# Mutating a minibinder against Aedes albopictus D7 salivary protein d7s6

Target, d7s6: MHSLKSSPLLAAVFLALHVTGAPFWNAKNPDELQSIAARCMDEWSPKAKDPKAALKNWKEWRLQPSNDEATKCYTKCMLENIGFYEPAEKRLKGVRIMQQWETFSRYQSADREKVHDLTDTFNFIRPLKSSSCTDVFNAYKDVHARHLETIKAILFCDGKSAEKYYKDKGKTSKQKKVLCTGS

Starting minibinder, 66 residues: MSEREEAEELLREARRLAREILRESDNPRARFFARYGLRLAEKSPSLPARDAVREAFELLEQLRRS

The predicted pose of the binder on its target:
């Protein structure tokens, strides 16, 4: 009772924090995705056994060579920075896929049922024992292989979705394209 | 209460909230995620899906308030 009576400002701040908890919303536009990819490639490609070969694969979402620690750490870097992996919970987060898709689906050609199948796969993976590069990669690699086209579609890796986004926003890209450069 | 009974109770609560949102909310995101929650409950009634259902329920509560 004394603390509430003697500190009305603290009481107001406390009530505001309880009322204003806006929902966490994870979505990455094409510029943000390119920026994330550039940072993760810059950090991890120098540690690859063959950096040029690794980058050739990573640029197209081919997570090869899979026995290279650098590939595993690049994979974790991407998943964490996109928001699909939450290190605090040690979990792959299916809701983050749904947030990404809900935000950008009008620009993308991802199949609705395949997006749901992808999120189901994430949702059924239990929390990891650790956030090591190896543990994150091993949890994700089979999901990646089975759902690659859907993952690429929701991450603006088709030929037109980023262009549709920029056209709708009246913008040009502000990031050098380092991800999804071929086909 | 067993883990199975806890999961079944969570599913009932999540379904009720999702249906309430679809009846009463005009927030497009809340409605989108209410449909997601109902679909998840249909495909994942088992104990291994409990954490995902809880997460969906918590997001729906946050979206209802926004």
């Amino acid at each position: 009772m004394h603390s509430l009576k003697s500190s009305p400002l603290l009481a107001a701040v406390f009530l505001a924090l309880h009322v204003t908890g806006a929902p966490f919303w994870n979505a990455k536009n094409p510029d943000e995705l390119q920026s994330i990819a550039a940072r993760c490639m810059d950090e991890w490609s120098p540690k690859a056994k063959d950096p040029k070969a690794a980058l050739k694969n990573w640029k197209e979402w081919r997570l090869q060579p899979s026995n290279d620690e650098a590939t595993k750490c690049y994979t974790k870097c991407m998943l964490e920075n996109i928001g699909f992996y939450e290190p605090a919970e040690k979990r792959l987060k299916g809701v983050r896929i749904m947030q990404q898709w809900e935000t950008f689906s009008r620009y993308q050609s991802a199949d609705r049922e395949k997006v749901h199948d992808l999120t189901d796969t994430f949702n059924f993976i239990r929390p990891l024992k650790s956030s090591s590069c190896t543990d994150v990669f091993n949890a994700y690699k089979d999901v990646h292989a089975r759902h690659l086209e859907t993952i690429k579609a929701i991450l603006f890796c088709d030929g037109k979705s980023a262009e549709k986004y920029y056209k709708d926003k009246g913008k040009t890209s502000k990031q050098k394209k380092v991800l999804c450069t071929g086909s | 209460m067993s883990e199975r009974e806890e999961a079944e109770e969570l599913l009932r609560e999540a379904r009720r909230l999702a249906r309430e949102i679809l009846r009463e909310s005009d927030n497009p995101r809340a409605r989108f995620f209410a449909r997601y929650g109902l679909r998840l409950a249909e495909k994942s009634p088992s104990l291994p899906a409990r954490d995902a259902v809880r997460e969906a329920f918590e997001l729906l509560e946050q979206l209802r308030r926004s």

The site lay mainly on target helices, where Val95, Met98 and Trp101 offered a nonpolar surface alongside the loop residue Trp25. The binder's second helix covered it with Phe32, Phe33 and Tyr36, assisted by Leu59 and Leu63 of the third. Salt bridges joined binder Arg29, Arg39 and Glu55 to target Glu102, Glu113 and Lys93, respectively.

All structures and binding effects here were predicted rather than measured. Each mutant was made from the incumbent, the best design so far, and compared with it.

## 1. R29Y/E55M

Predicted affinity decreased sharply, and no reliable pose emerged. Binder Arg29 had paired with target Glu102 while resting on Trp25, and binder Glu55 had paired with target Lys93. Neutral replacements could preserve neither salt bridge, a plausible cause.

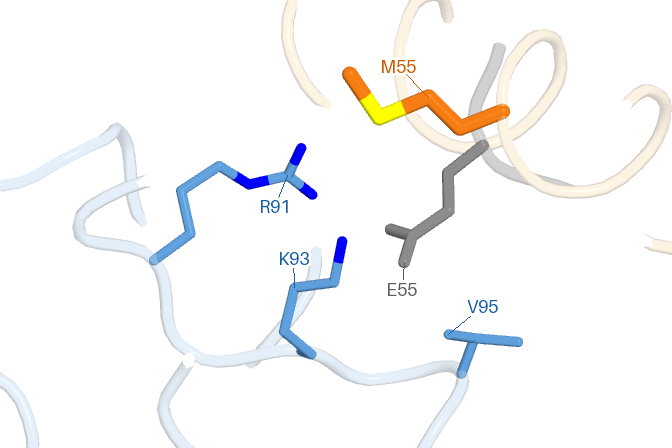
E55M overlaid on the incumbent's pose, with the old side chain gray, the new orange, and target Arg91, Lys93 and Val95 blue. Only one of the repeated predictions is pictured each time, with dashes for its possible hydrogen bonds; the description keeps to bonds found in a majority of the models.

## 2. L40K/A52I

This mutant showed a large decrease in predicted affinity and could not be placed confidently. Binder Leu40 had only grazed target Asp120 and Asn123, and binder Ala52 target Arg91 and Asn123. Such light contacts left the loss unexplained.

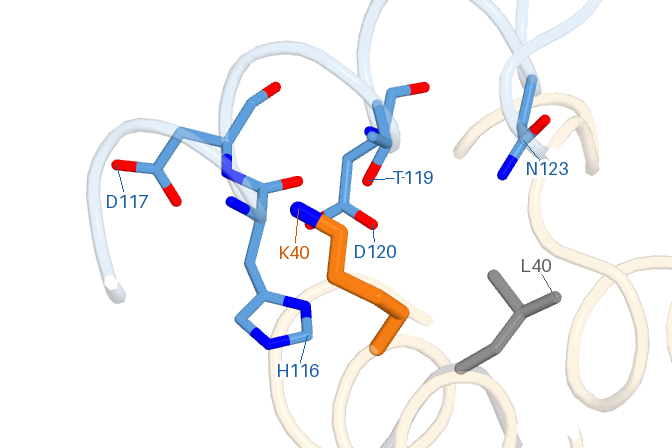
L40K overlaid on the incumbent's pose, with target Asp117, Asp120 and Asn123.

## 3. A52L/E55Y

Predicted affinity fell steeply, leaving the pose uncertain. Both mutations lay in binder helix 3, where tyrosine removed the charge facing target Lys93 and leucine may have crowded target Asn123.

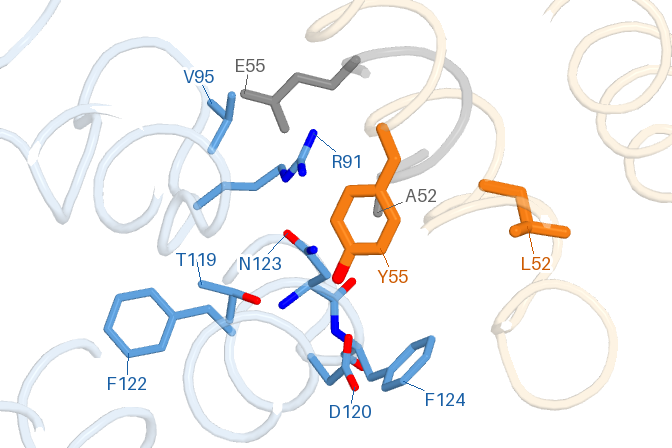
A52L/E55Y overlaid on the incumbent's pose, with target Arg91, Val95 and Asn123.

## 4. Y36L/E55Q

The pair greatly decreased predicted affinity and gave no dependable complex. Binder Tyr36 had lain against target Met98 and hydrogen-bonded to Asn123. Leucine lacked its ring and hydroxyl, while glutamine kept roughly the shape of binder Glu55 without its charge.

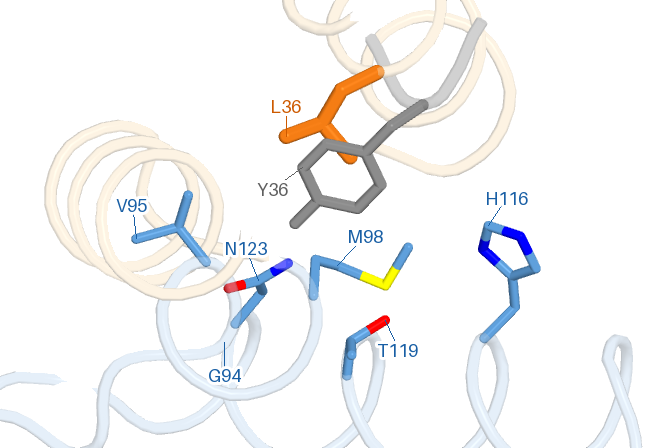
Y36L overlaid on the incumbent's pose, with target Met98 and Asn123.

## 5. R29K/R39D

Predicted affinity dropped far below the incumbent's, with the pose unresolved. Lysine retained the charge at binder position 29 but had less reach. Binder Arg39 had engaged target Glu113 and His116, and aspartate probably introduced repulsion from Glu113, despite the positive target Arg112 nearby.

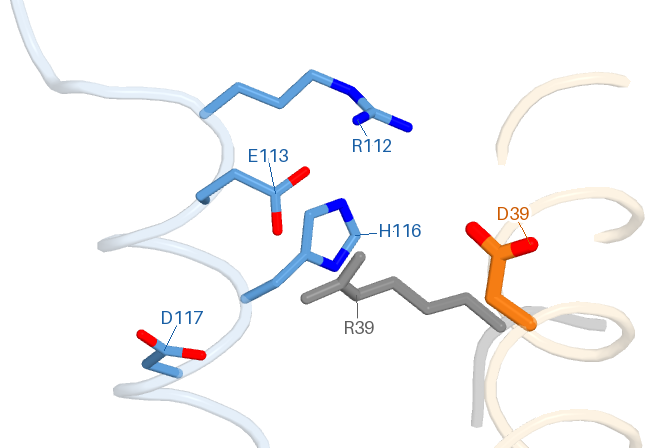
R39D overlaid on the incumbent's pose, with target Arg112, Glu113 and His116.

## 6. F32M/K43A

A steep decrease in predicted affinity followed, without a trustworthy pose. Binder Phe32 had nestled against target Met98, Trp101 and Glu102, whereas binder Lys43 merely brushed target Asp120. Losing the flat ring seemed the likelier cause, though it was not tested alone.

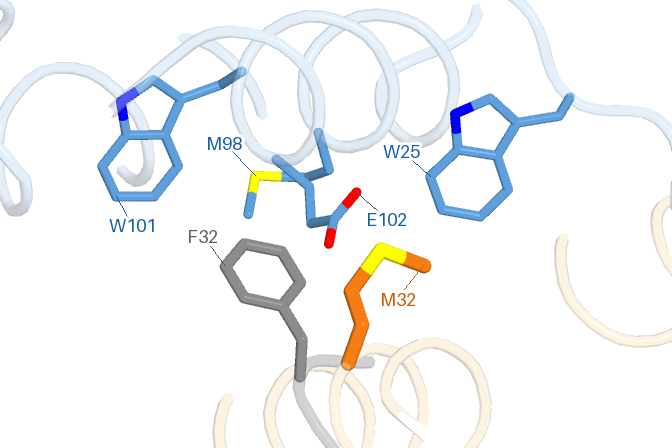
F32M overlaid on the incumbent's pose, with target Met98, Trp101 and Glu102.

## 7. F33W/S44F

Predicted affinity was essentially unchanged, so the incumbent stayed. In a shifted pose, binder Trp33 kept target Trp25, Met98, Gln99 and Glu102 as partners and added Val95. Binder Phe44 lost the serine's contact with target Phe124. The gain and loss may have cancelled.

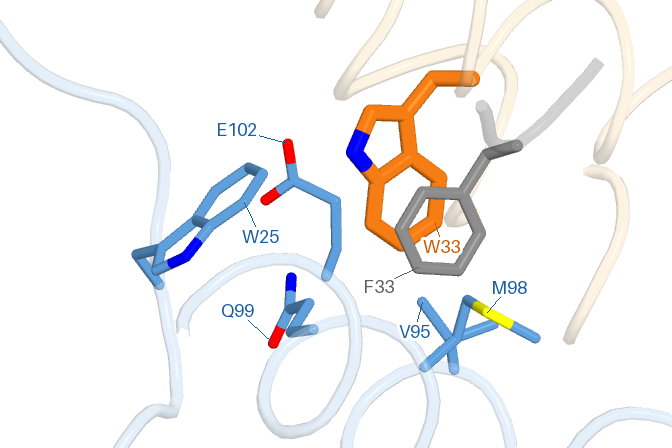
F33W with target Trp25, Val95, Met98, Gln99 and Glu102.

## 8. R29H/R39E

These mutations sharply decreased predicted affinity, and no convincing pose remained. Histidine, short and mostly neutral, was unlikely to sustain the bridge to target Glu102. Glutamate at binder position 39, like aspartate earlier, would face the similarly charged target Glu113.

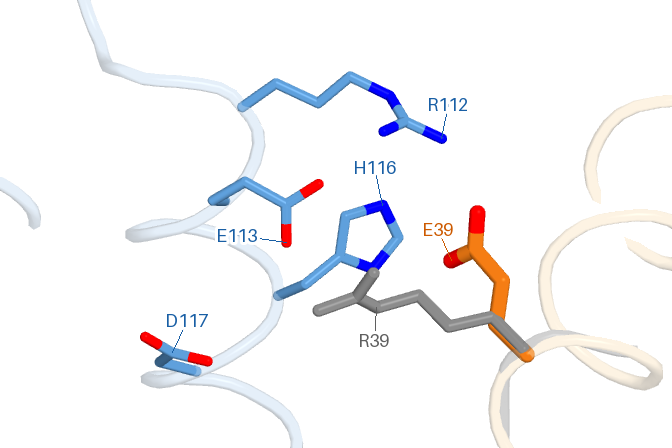
R39E overlaid on the incumbent's pose, with target Glu113, His116 and Asp117.

## 9. Y36E/A52R

Predicted affinity decreased heavily, and the binder's placement was uncertain. Glutamate put a charge where a ring had covered target Met98. Arginine was another bulky replacement for binder Ala52, perhaps too large for the space.

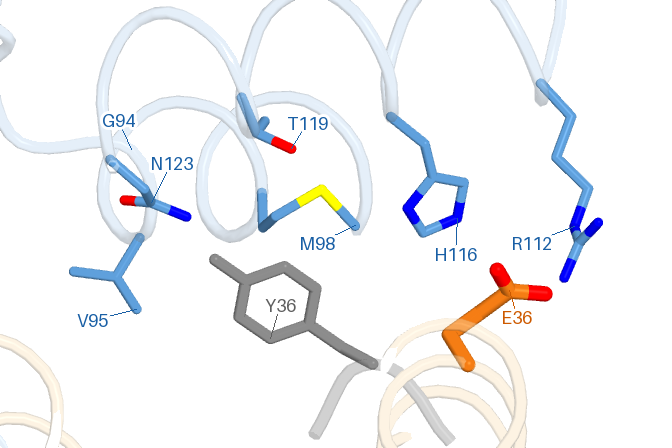
Y36E overlaid on the incumbent's pose, with target Val95, Met98 and Asn123.

## 10. F57Y/Q62R

Predicted affinity increased, and this mutant became the incumbent. In binder helix 3, Gln62 had only skimmed target Pro23 and Phe24, but Arg62 settled against Phe24 as the pose shifted. Arginine's flat, positive end suits aromatic rings, which may have helped. Binder position 57 made no stable target contact with either side chain, though an indirect contribution remained possible.

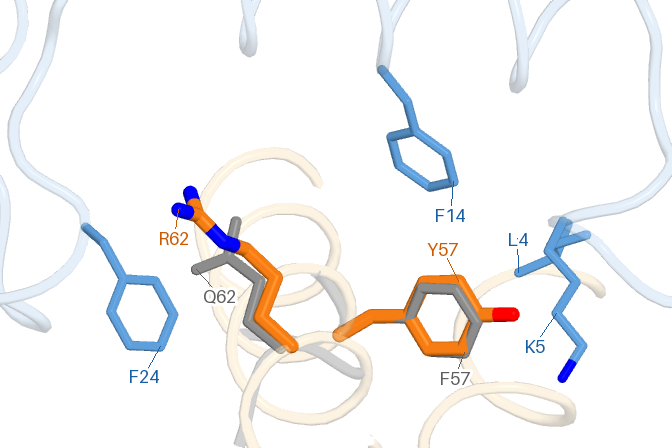
F57Y/Q62R, with the old binder overlaid on the new pose and target Leu4, Lys5, Phe14 and Phe24.

## 11. L10I/R50L

The mutant was dropped after a decrease in predicted affinity. Ile10, in binder helix 1, gained contact with target Leu9, and the backbone of binder Pro48 formed a hydrogen bond to target Arg91. Binder position 50 had no lasting target partner before or after. These contacts did not explain the decrease.

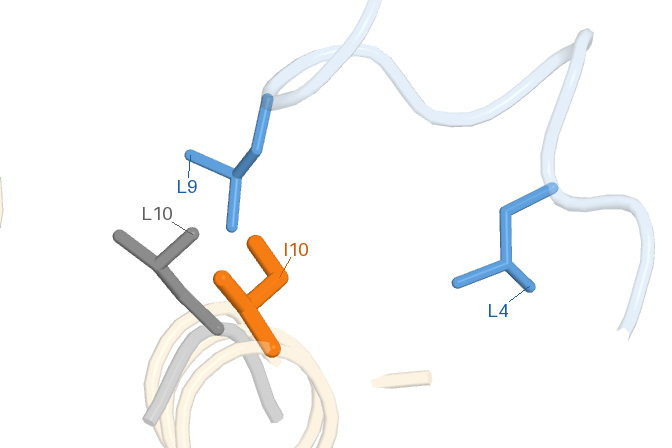
L10I with target Leu4 and Leu9.

## 12. L10I/E58Q

Predicted affinity fell markedly, with no reliable pose. Neither binder Leu10 nor Glu58 had consistently touched the target. Both mutants containing Ile10 lost ground, suggesting that it disturbed the binder's own packing, although neither isolated it.

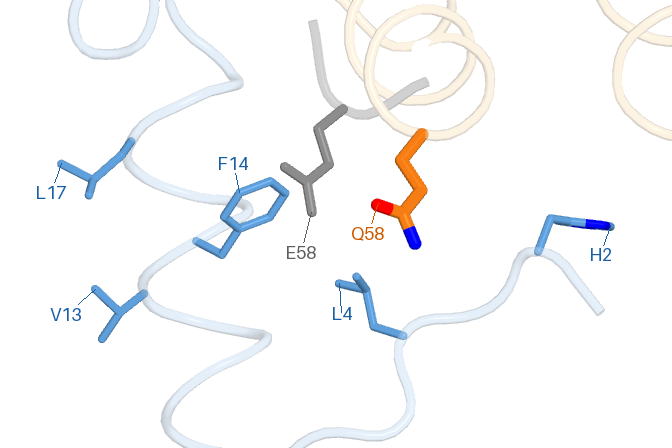
E58Q with target Val13, Phe14 and Leu17.

## 13. F33Y/A52N

The result was a large decrease in predicted affinity and an unresolved complex. Binder Phe33 had sat among target Trp25, Val95, Met98, Gln99 and Glu102, where burying a hydroxyl might be costly. Binder Ala52 by now rested on target Asn123, possibly leaving little room for asparagine.

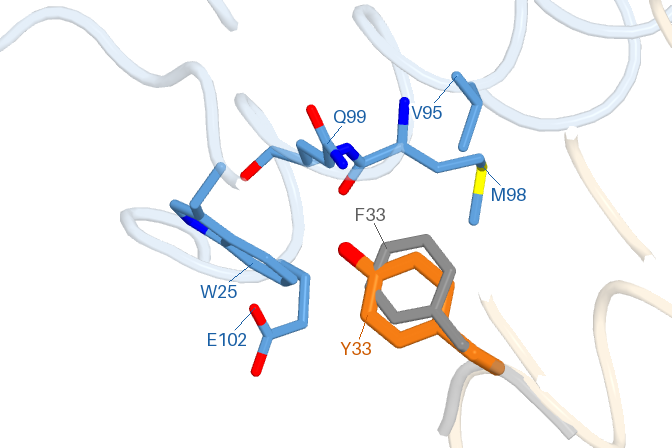
F33Y with target Trp25, Val95, Met98, Gln99 and Glu102.

## 14. A14V/E58Q

Predicted affinity increased greatly, and both mutations joined F57Y/Q62R in the incumbent. The pose shifted, yet neither binder position held a steady target contact before or after, so direct contacts offered no explanation. Valine in helix 1 may have adjusted the binder's internal packing, or removing a charge from helix 3 may have helped. E58Q had fared very differently alongside L10I.

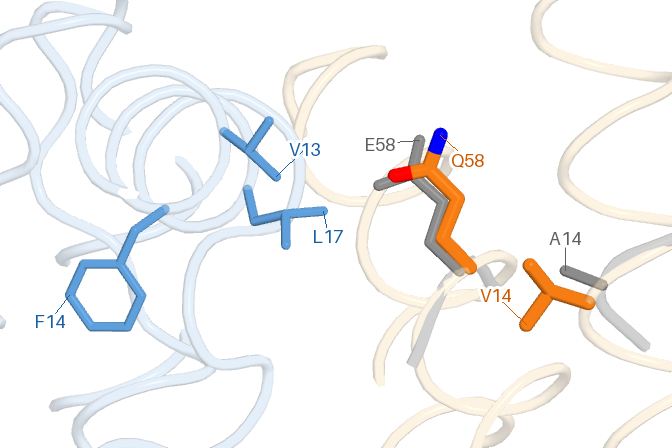
A14V/E58Q with target Val13, Phe14 and Leu17.

## 15. R29Y/R39N

Against the new incumbent, predicted affinity decreased sharply and the pose became uncertain. Binder Arg39 had by now been bridging target Glu113, Asp117 and Asp120, which short, neutral asparagine could not do. Tyrosine at binder position 29 again gave up the bridge to target Glu102.

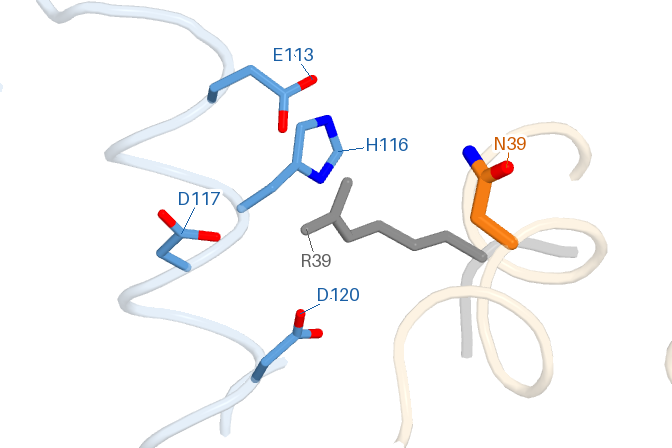
R39N overlaid on the incumbent's pose, with target Glu113, His116, Asp117 and Asp120.

## 16. Y36L/L59Y

This pair caused a large drop in predicted affinity, with no dependable pose. Binder Tyr36 had covered target Val95, Met98 and Thr119 and hydrogen-bonded to Asn123, a combination leucine could not reproduce. Binder Leu59 had leaned on target Phe24, where tyrosine may have been too bulky.

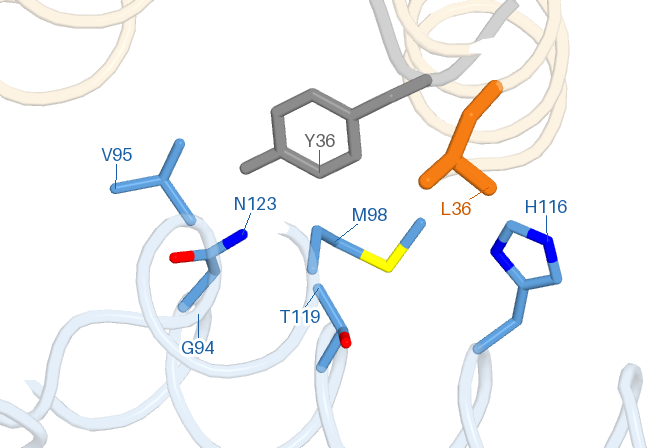
Y36L overlaid on the incumbent's pose, with target Val95, Met98, Thr119 and Asn123.

## The best design and what the target favored

Mutant 14 was the best overall, carrying A14V/F57Y/E58Q/Q62R, with far higher predicted affinity than the start and a confidently modelled interface.

Final sequence: MSEREEAEELLREVRRLAREILRESDNPRARFFARYGLRLAEKSPSLPARDAVREAYQLLERLRRS

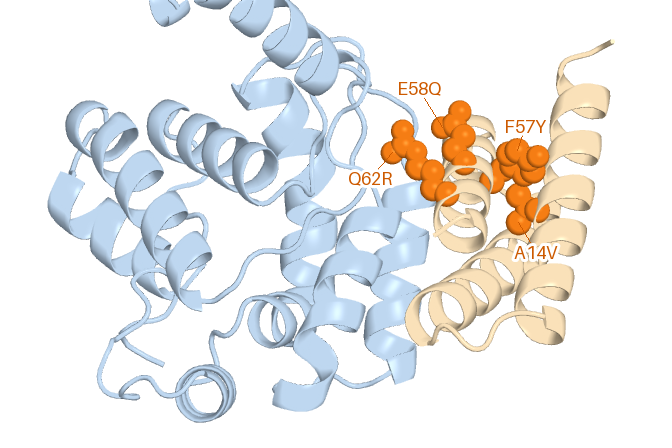
The final complex, with the target pale blue, the binder pale orange and side chains that differ from the start as orange spheres.

The predictions favored an aromatic centre on binder helix 2: Phe32 and Phe33 around target Met98, and Tyr36 adding a hydrogen bond to target Asn123. Tryptophan appeared tolerable at binder position 33. Complementary charges flanked this centre, with binder Arg29 at target Glu102, binder Arg39 at target Glu113, Asp117 and Asp120, and binder Glu55 at target Arg91 and Lys93. On binder helix 3, the favored arrangement kept Ala52 small and gathered Leu59, Arg62 and Leu63 around target Phe24.

The predictions disfavored mutants that neutralized or reversed those charges, removed the rings at binder positions 32 or 36, enlarged Ala52, or carried L10I, F33Y or L59Y. Because all mutations came in pairs, these preferences remained inferences. Both gains in predicted affinity kept the aromatic and salt-bridging residues and changed positions at or beyond the edge of the interface.